Biochemist: The target is elongation factor Tu from Corallococcus: MRERLLIRAVVRLLTPEEGGSHGPMGKEFRPNWNIGSRADDGQMALDGGFVTLDDAGPLVPGQEKEAVIEPLLSEPWLHVAQGMEIPMHAGARVIGSARVLEIVWD

The starting binder is a nanobody, numbered sequentially along its chain: QGQLVESGGGLVQPGGSLRLSCADAGDIDKPNVMAWYRQAPGKERELVARIFGNGNSDYADFVKGRFTISRDNAKSTLYLQMNSLKPEDTAMYYCARRLIKNLSKKYWGQGTRVTVSA

Folding the sequences together gives this model.
Amino acid sequence: MRERLLIRAVVRLLTPEEGGSHGPMGKEFRPNWNIGSRADDGQMALDGGFVTLDDAGPLVPGQEKEAVIEPLLSEPWLHVAQGMEIPMHAGARVIGSARVLEIVWD
Amino acid sequence: QGQLVESGGGLVQPGGSLRLSCADAGDIDKPNVMAWYRQAPGKERELVARIFGNGNSDYADFVKGRFTISRDNAKSTLYLQMNSLKPEDTAMYYCARRLIKNLSKKYWGQGTRVTVSA
Repeated sequence: MRERLLIRAVVRLLTPEEGGSHGPMGKEFRPNWNIGSRADDGQMALDGGFVTLDDAGPLVPGQEKEAVIEPLLSEPWLHVAQGMEIPMHAGARVIGSARVLEIVWD
Repeated sequence: QGQLVESGGGLVQPGGSLRLSCADAGDIDKPNVMAWYRQAPGKERELVARIFGNGNSDYADFVKGRFTISRDNAKSTLYLQMNSLKPEDTAMYYCARRLIKNLSKKYWGQGTRVTVSA
């Protein structure tokens, strides 16, 4: 059975003034993340990571909430550490970010 | 933070079935990861099955399709359906979970005993 990575983080959704264009997020959602991955052609690649908020939500623009991120694939995230801030994406757009609080291998 | 209470263990013949339950008596929030572990006498505790916040499940290789983990969020209860039981499945079975607010800590139940007697 393969170990799975769990990340506790503070997740923030951008305001429209900050260039955000995403509406409120529910308790659970599936964004993409910029952790520095590259596609075979050298272009930026994003990695999926499921989010569960600490409370019922919603997460609204400008708001921060604690959450758990569950990476779809653990291997690309091996360099991610406490204190890092990682951009959250909807497609190519940055819609927010997370600050990593804690790394847990389950 | 709530207590985990396992039930459903017992004595069963090889080839039999049991359904284990794990109730979270004091916590109404959705846990992030829940799991079943087992420990046979003289052995280390080992993961049997787990279910993640996204709903996906993993199983240890020795399960080979015989066990199914599931969760009923409305009842805050975790289950392990155990079919085709073998003597080597004899162990104390434990429920475990992690909570978002203290993700590094794994919370354990007291266990329920399963004995598969030839």

Structural biologist: All structures and binding effects here are computed predictions, with no experimental measurements behind them.

Biochemist: Is binding diminished in the F52M, N54S variant?

Structural biologist: No, it is predicted to be greatly enhanced. In CDR2, Phe52 rests against target Arg4, while the flexible Met52 also reaches Leu6 and Glu70. Ser54 keeps asparagine's contacts with target Phe50 and Glu70 and adds a side-chain hydrogen bond to that glutamate. Binder Asn32 loses its bond to Glu70, but binder Asp58 gains a salt bridge to target Arg2. Either change could be responsible, and both enter the parent sequence.

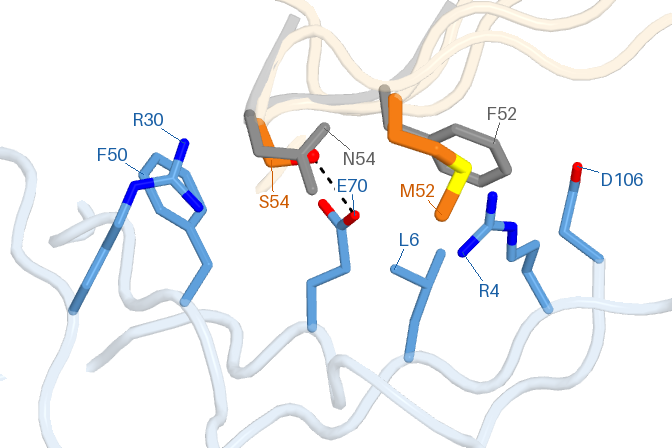
F52M and N54S near target Arg4, Leu6, Phe50 and Glu70, with old side chains gray, new ones orange and target residues blue. The close-ups each come from a single predicted structure, whose polar contacts are dashed; a bond that most other predictions lack is treated as absent in the text.

Biochemist: Would N32G, L103Y and S104G make binding weaker than the parent's, or stronger?

Structural biologist: Much weaker, the predictions say. Leu103 in CDR3 nestles among target Leu6, Arg8, Val68 and Val104, whereas tyrosine only grazes Glu102. The glycines give up Asn32's contact with target Val68 and Ser104's hydrogen bond to Glu102. Lost hydrophobic packing probably contributes.

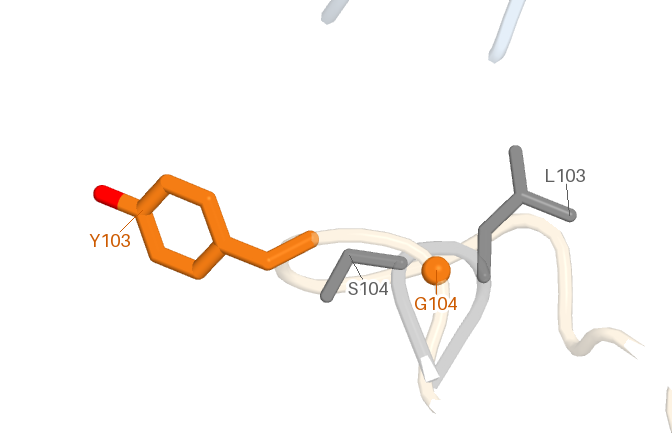
L103Y and S104G, with the old binder laid onto the new pose.

Biochemist: Does the M52Q, K101Y variant enhance binding?

Structural biologist: No, it sharply reduces predicted binding. In the parent, Met52 touches target Arg4, Leu6 and Glu70, and Lys101 lies against target Asp54. The variant cannot be placed reliably, so its contacts are unknown, though polar glutamine may suit Leu6 poorly.

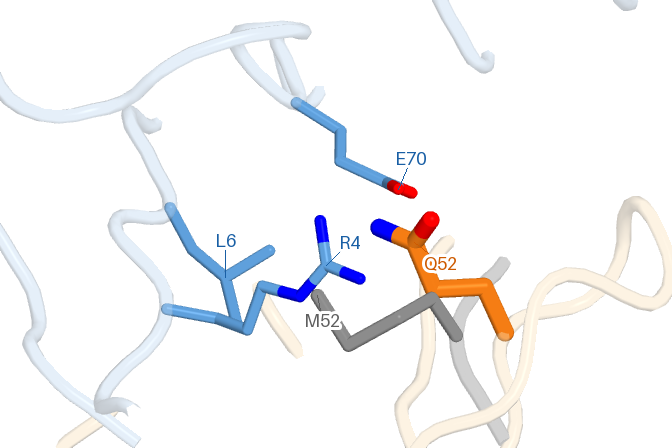
M52Q overlaid on the parent's pose, near target Arg4, Leu6 and Glu70.

Biochemist: What happens to binding if I introduce L99V and I100V?

Structural biologist: Predicted binding stays about the same, and the parent sequence is kept. CDR3 position 99 makes no lasting contact either way. Val100 retains isoleucine's contacts with target Asp54 and Val68 and trades Thr52 for Ala67, so a smaller hydrophobic residue seems tolerated.

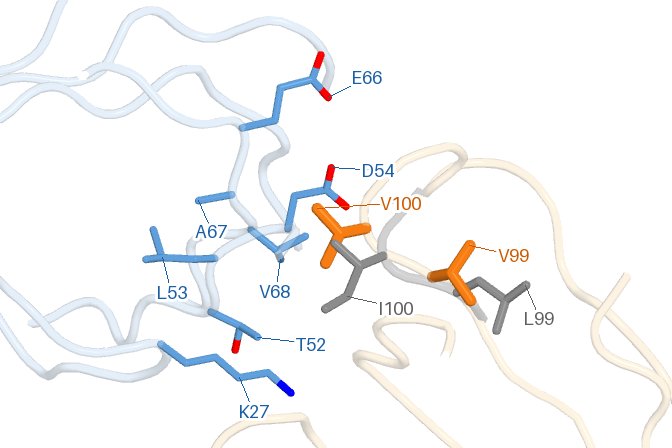
L99V and I100V with target Thr52, Asp54, Ala67 and Val68.

Biochemist: Is binding diminished with S54D, D58T and Y59W?

Structural biologist: Yes, severely, according to the predictions. In the parent's CDR2, Ser54 bonds to target Glu70, Asp58 pairs with Arg2 and Arg4, and Tyr59 brushes Met1. No dependable pose emerges for the variant, but placing an acid beside Glu70 and removing one from the arginines both look unfavorable.

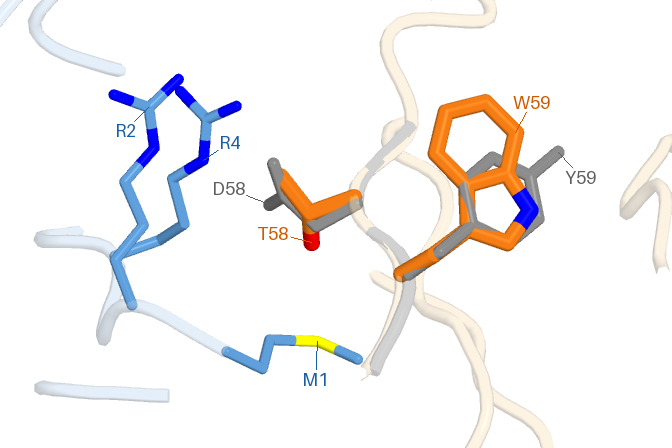
D58T and Y59W overlaid on the parent's pose, near target Met1, Arg2 and Arg4.

Biochemist: Would the V33I, G53L variant bind more weakly or more strongly?

Structural biologist: Far more weakly, as modelled. CDR1 residue 33 touches target Leu6 either way. Where Gly53 only skims the surface, Leu53 meets target Val68 and bonds through its backbone to Glu70. Elsewhere, Asp58's salt bridge to target Arg2 and Ser104's bond to target Glu102 disappear. These contacts don't readily explain so large a drop.

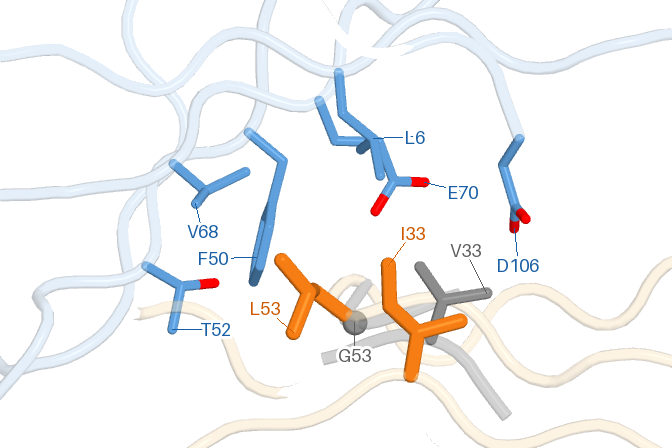
V33I and G53L with target Leu6, Phe50, Val68 and Glu70.

Biochemist: Do N32M, S54N and R98N enhance binding?

Structural biologist: No, computed binding falls steeply. Met32 touches target Val68 as Asn32 does, but Asn54 lacks serine's side-chain bond to target Glu70. In CDR3, Arg98's salt bridge with target Asp106 becomes a hydrogen bond from neutral asparagine. Weakening both links to acidic residues may account for the loss.

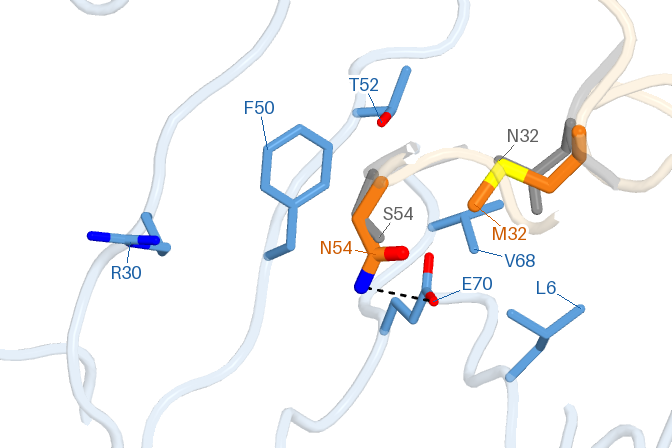
N32M and S54N with target Phe50, Val68 and Glu70.

Biochemist: Suppose I introduce G53K and D58I. What happens?

Structural biologist: Binding is expected to decrease greatly. Lysine puts a long, charged chain where Gly53 sits near target Phe50 and Glu70, and isoleucine cannot replace Asp58's salt bridges to target Arg2 and Arg4. Either could hurt, but the variant's position on the target is uncertain.

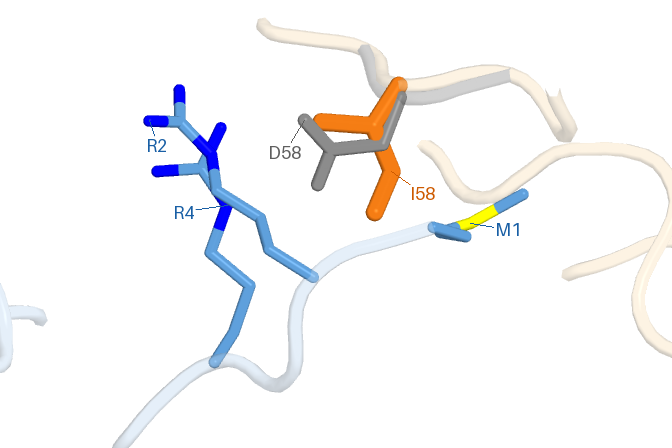
D58I overlaid on the parent's pose, near target Met1, Arg2 and Arg4.

Biochemist: Is binding diminished in the N32Y, R98Y variant?

Structural biologist: Yes, the predicted loss is large. The parent's Asn32 contacts target Val68, and its Arg98 pairs with target Asp106. Without a trustworthy pose, I can only infer that the missing charge or the two bulky rings spoil the fit.

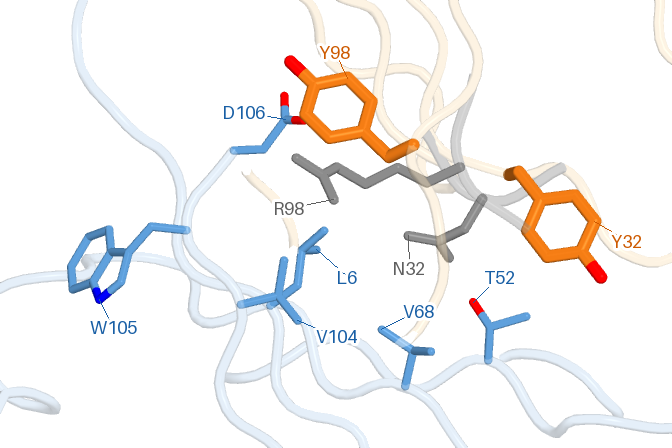
N32Y and R98Y overlaid on the parent's pose, near target Val68 and Asp106.

Biochemist: Would R98A, L103T and S104T weaken binding or strengthen it?

Structural biologist: Weaken it greatly, by prediction. Alanine cannot form Arg98's salt bridge to target Asp106, and threonine offers less hydrophobic surface than Leu103 to target Leu6, Val68 and Val104. Thr104 keeps a hydroxyl, but the complex is too uncertain to tell whether it still bonds to target Glu102.

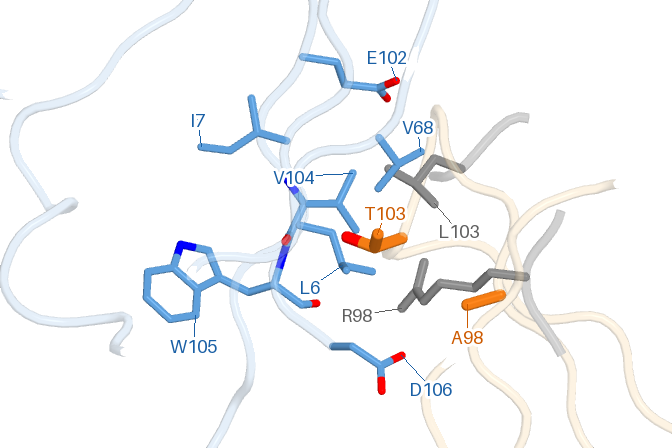
R98A and L103T overlaid on the parent's pose, near target Leu6, Val68, Val104 and Asp106.

Biochemist: Does the S54N, I100V variant enhance binding?

Structural biologist: No, it reduces predicted binding. Val100 keeps isoleucine's partners and adds target Leu53 and Ala67. However, binder position 54 loses its side-chain bond to Glu70, and binder Met52 and Asp58 let go of target Leu6 and Arg2, respectively. Since I100V appears harmless alongside L99V, losing serine is the likelier cause.

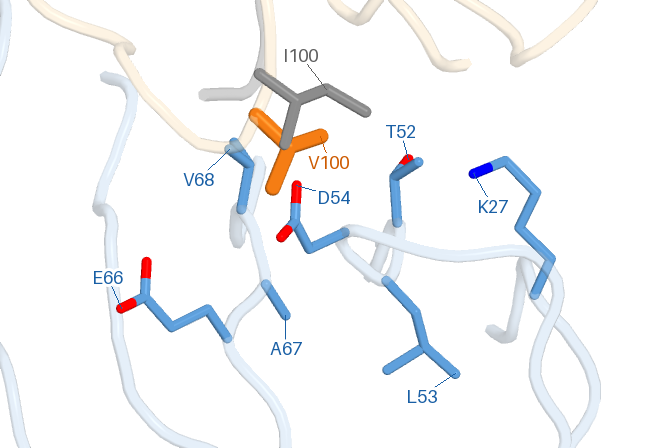
I100V with target Thr52, Leu53, Asp54, Ala67 and Val68.

Biochemist: What happens with V33H, R50N and I100D?

Structural biologist: Modelled binding decreases drastically. The parent's Arg50, in CDR2, bonds to the backbone of target Arg2 and Asp106 and forms a salt bridge with the latter, which short, neutral asparagine could hardly reproduce. The other changes bring polar groups to target Leu6 and Val68, and an acid near target Asp54. All are plausible costs, though no reliable pose confirms them.

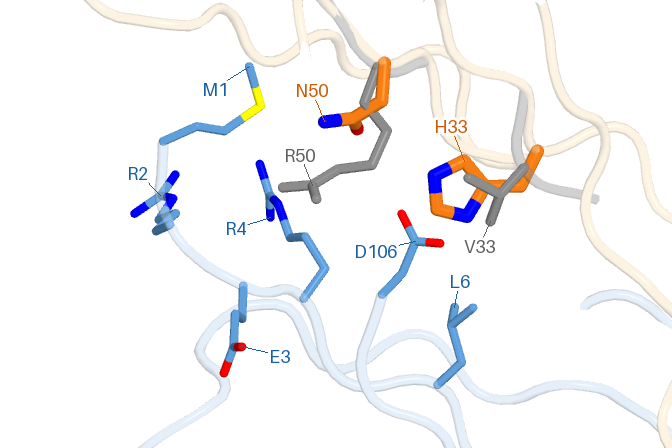
V33H and R50N overlaid on the parent's pose, near target Arg2, Leu6 and Asp106.

Biochemist: Is binding diminished with G53L, N56D and K101R?

Structural biologist: No, it is predicted to be enhanced, and this becomes the parent sequence. Leu53 covers target Phe50 and Val68 as glycine cannot, and its backbone bonds to Glu70. Asp56 turns asparagine's glancing contact with target Arg4 into a salt bridge, although it lies near the like-charged Glu70. Arg101 keeps lysine's contact with target Asp54 and adds a hydrogen bond to its backbone.

Together these apparently outweigh losses that include Asp58's bridge to target Arg2 and Ser104's bond to target Glu102. No single change can take the credit, especially as G53L fares badly alongside V33I.

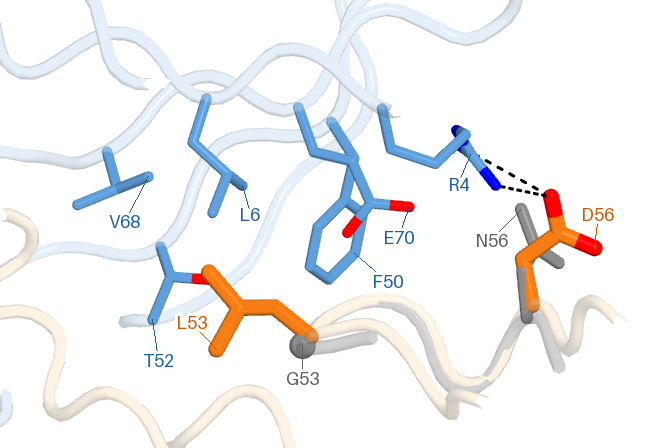
G53L and N56D with target Arg4, Phe50, Val68 and Glu70.

Biochemist: Would the M34T, I100V variant bind more weakly than this parent, or more strongly?

Structural biologist: Probably neither; the predictions are roughly equal, so the parent stays. CDR1 position 34 has no persistent contact in either form. Val100 keeps target Thr52 and Val68, adding contact with Asp54 and a backbone bond to Arg8. Losses elsewhere, including Val33's contact with target Leu6, may offset that.

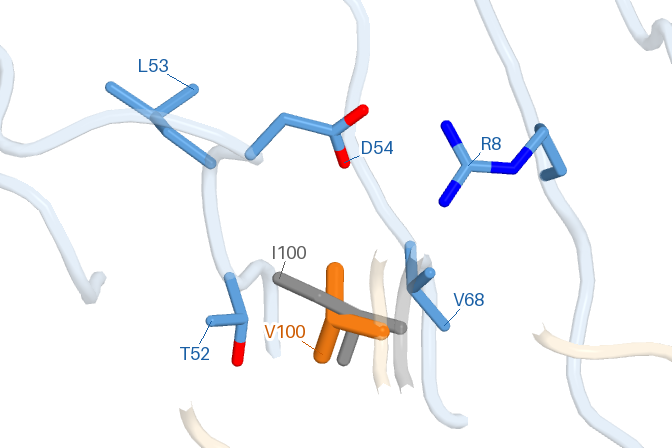
I100V with target Arg8, Thr52, Asp54 and Val68.

Biochemist: Do R50L, R101S and L103I enhance binding?

Structural biologist: No, they are predicted to reduce it heavily. Leucine cannot supply Arg50's polar bonds to target Arg2 and Asp106, and serine may fall short of target Asp54, which Arg101 reaches. Isoleucine's branching might also fit the target's hydrophobic patch less well than Leu103. The variant's actual contacts remain unresolved.

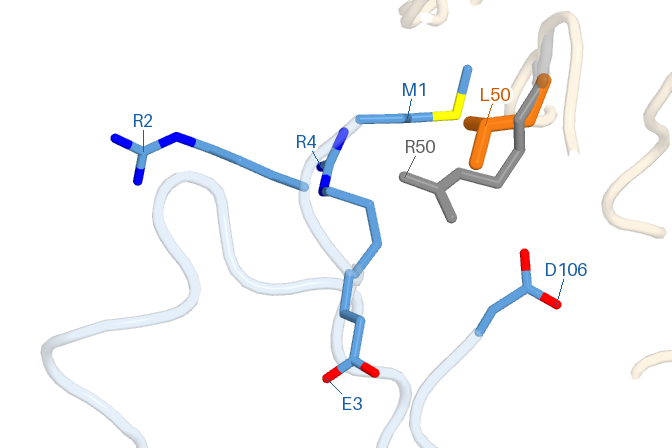
R50L overlaid on the parent's pose, near target Arg2, Arg4 and Asp106.

Biochemist: If I introduce V33D, D56K and R101L, what happens to binding?

Structural biologist: A large decrease is predicted. In the parent, these positions meet target Leu6, Arg4 and Asp54, respectively. The variant has no convincing pose, but each change looks mismatched: an acid against leucine, a positive charge against arginine, and a hydrocarbon in place of a hydrogen-bond donor.

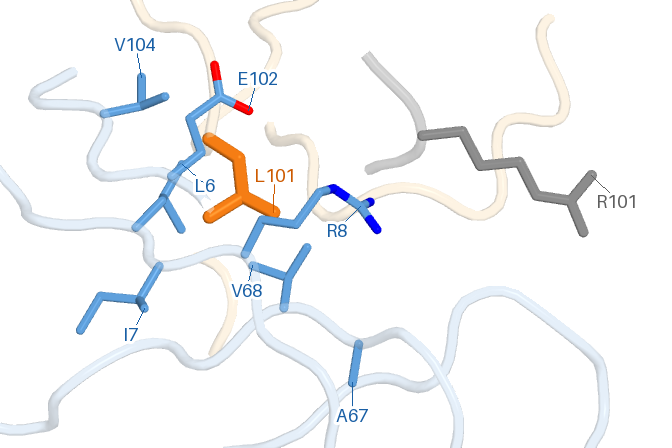
R101L overlaid on the parent's pose, with target Leu6, Arg8, Val68 and Glu102.

Biochemist: Which design comes out best overall?

Structural biologist: The one carrying F52M, G53L, N54S, N56D and K101R, which has a confidently modelled interface and is predicted to bind far better than the start: QGQLVESGGGLVQPGGSLRLSCADAGDIDKPNVMAWYRQAPGKERELVARIMLSGDSDYADFVKGRFTISRDNAKSTLYLQMNSLKPEDTAMYYCARRLIRNLSKKYWGQGTRVTVSA

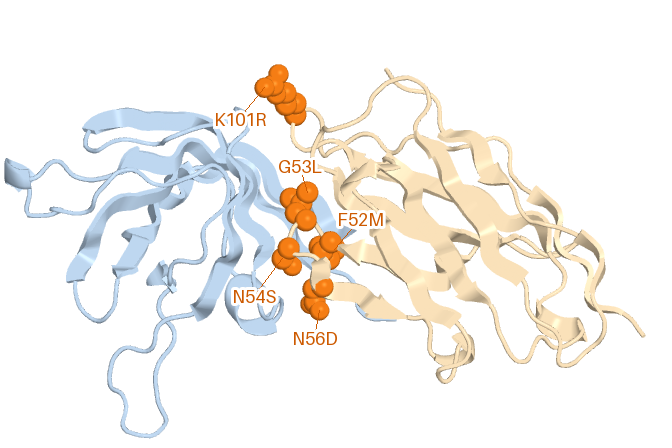
The whole final complex, with the target pale blue, the binder pale orange and side chains that differ from the start as orange spheres.

Biochemist: So what does this target want from a binder?

Structural biologist: The predictions favor aliphatic side chains against its exposed strands, supported by matched charges, mostly from CDR2 and CDR3. Binder Val33, Met52 and Leu103 cover target Leu6, while binder Leu53, Ile100 and Leu103 gather around target Val68. Valine also seems acceptable at position 100.

For the polar contacts, they favor arginines at binder positions 50 and 98 facing target Asp106, aspartates at 56 and 58 facing target Arg4, a small hydroxyl at 54 for target Glu70, and arginine at 101 reaching the backbone of target Asp54.

They disfavor removing those salt bridges, putting polar groups on the hydrophobic patch, and replacing Leu103 with something bulkier or more polar. Because every variant combines changes, these preferences for individual positions remain inferences.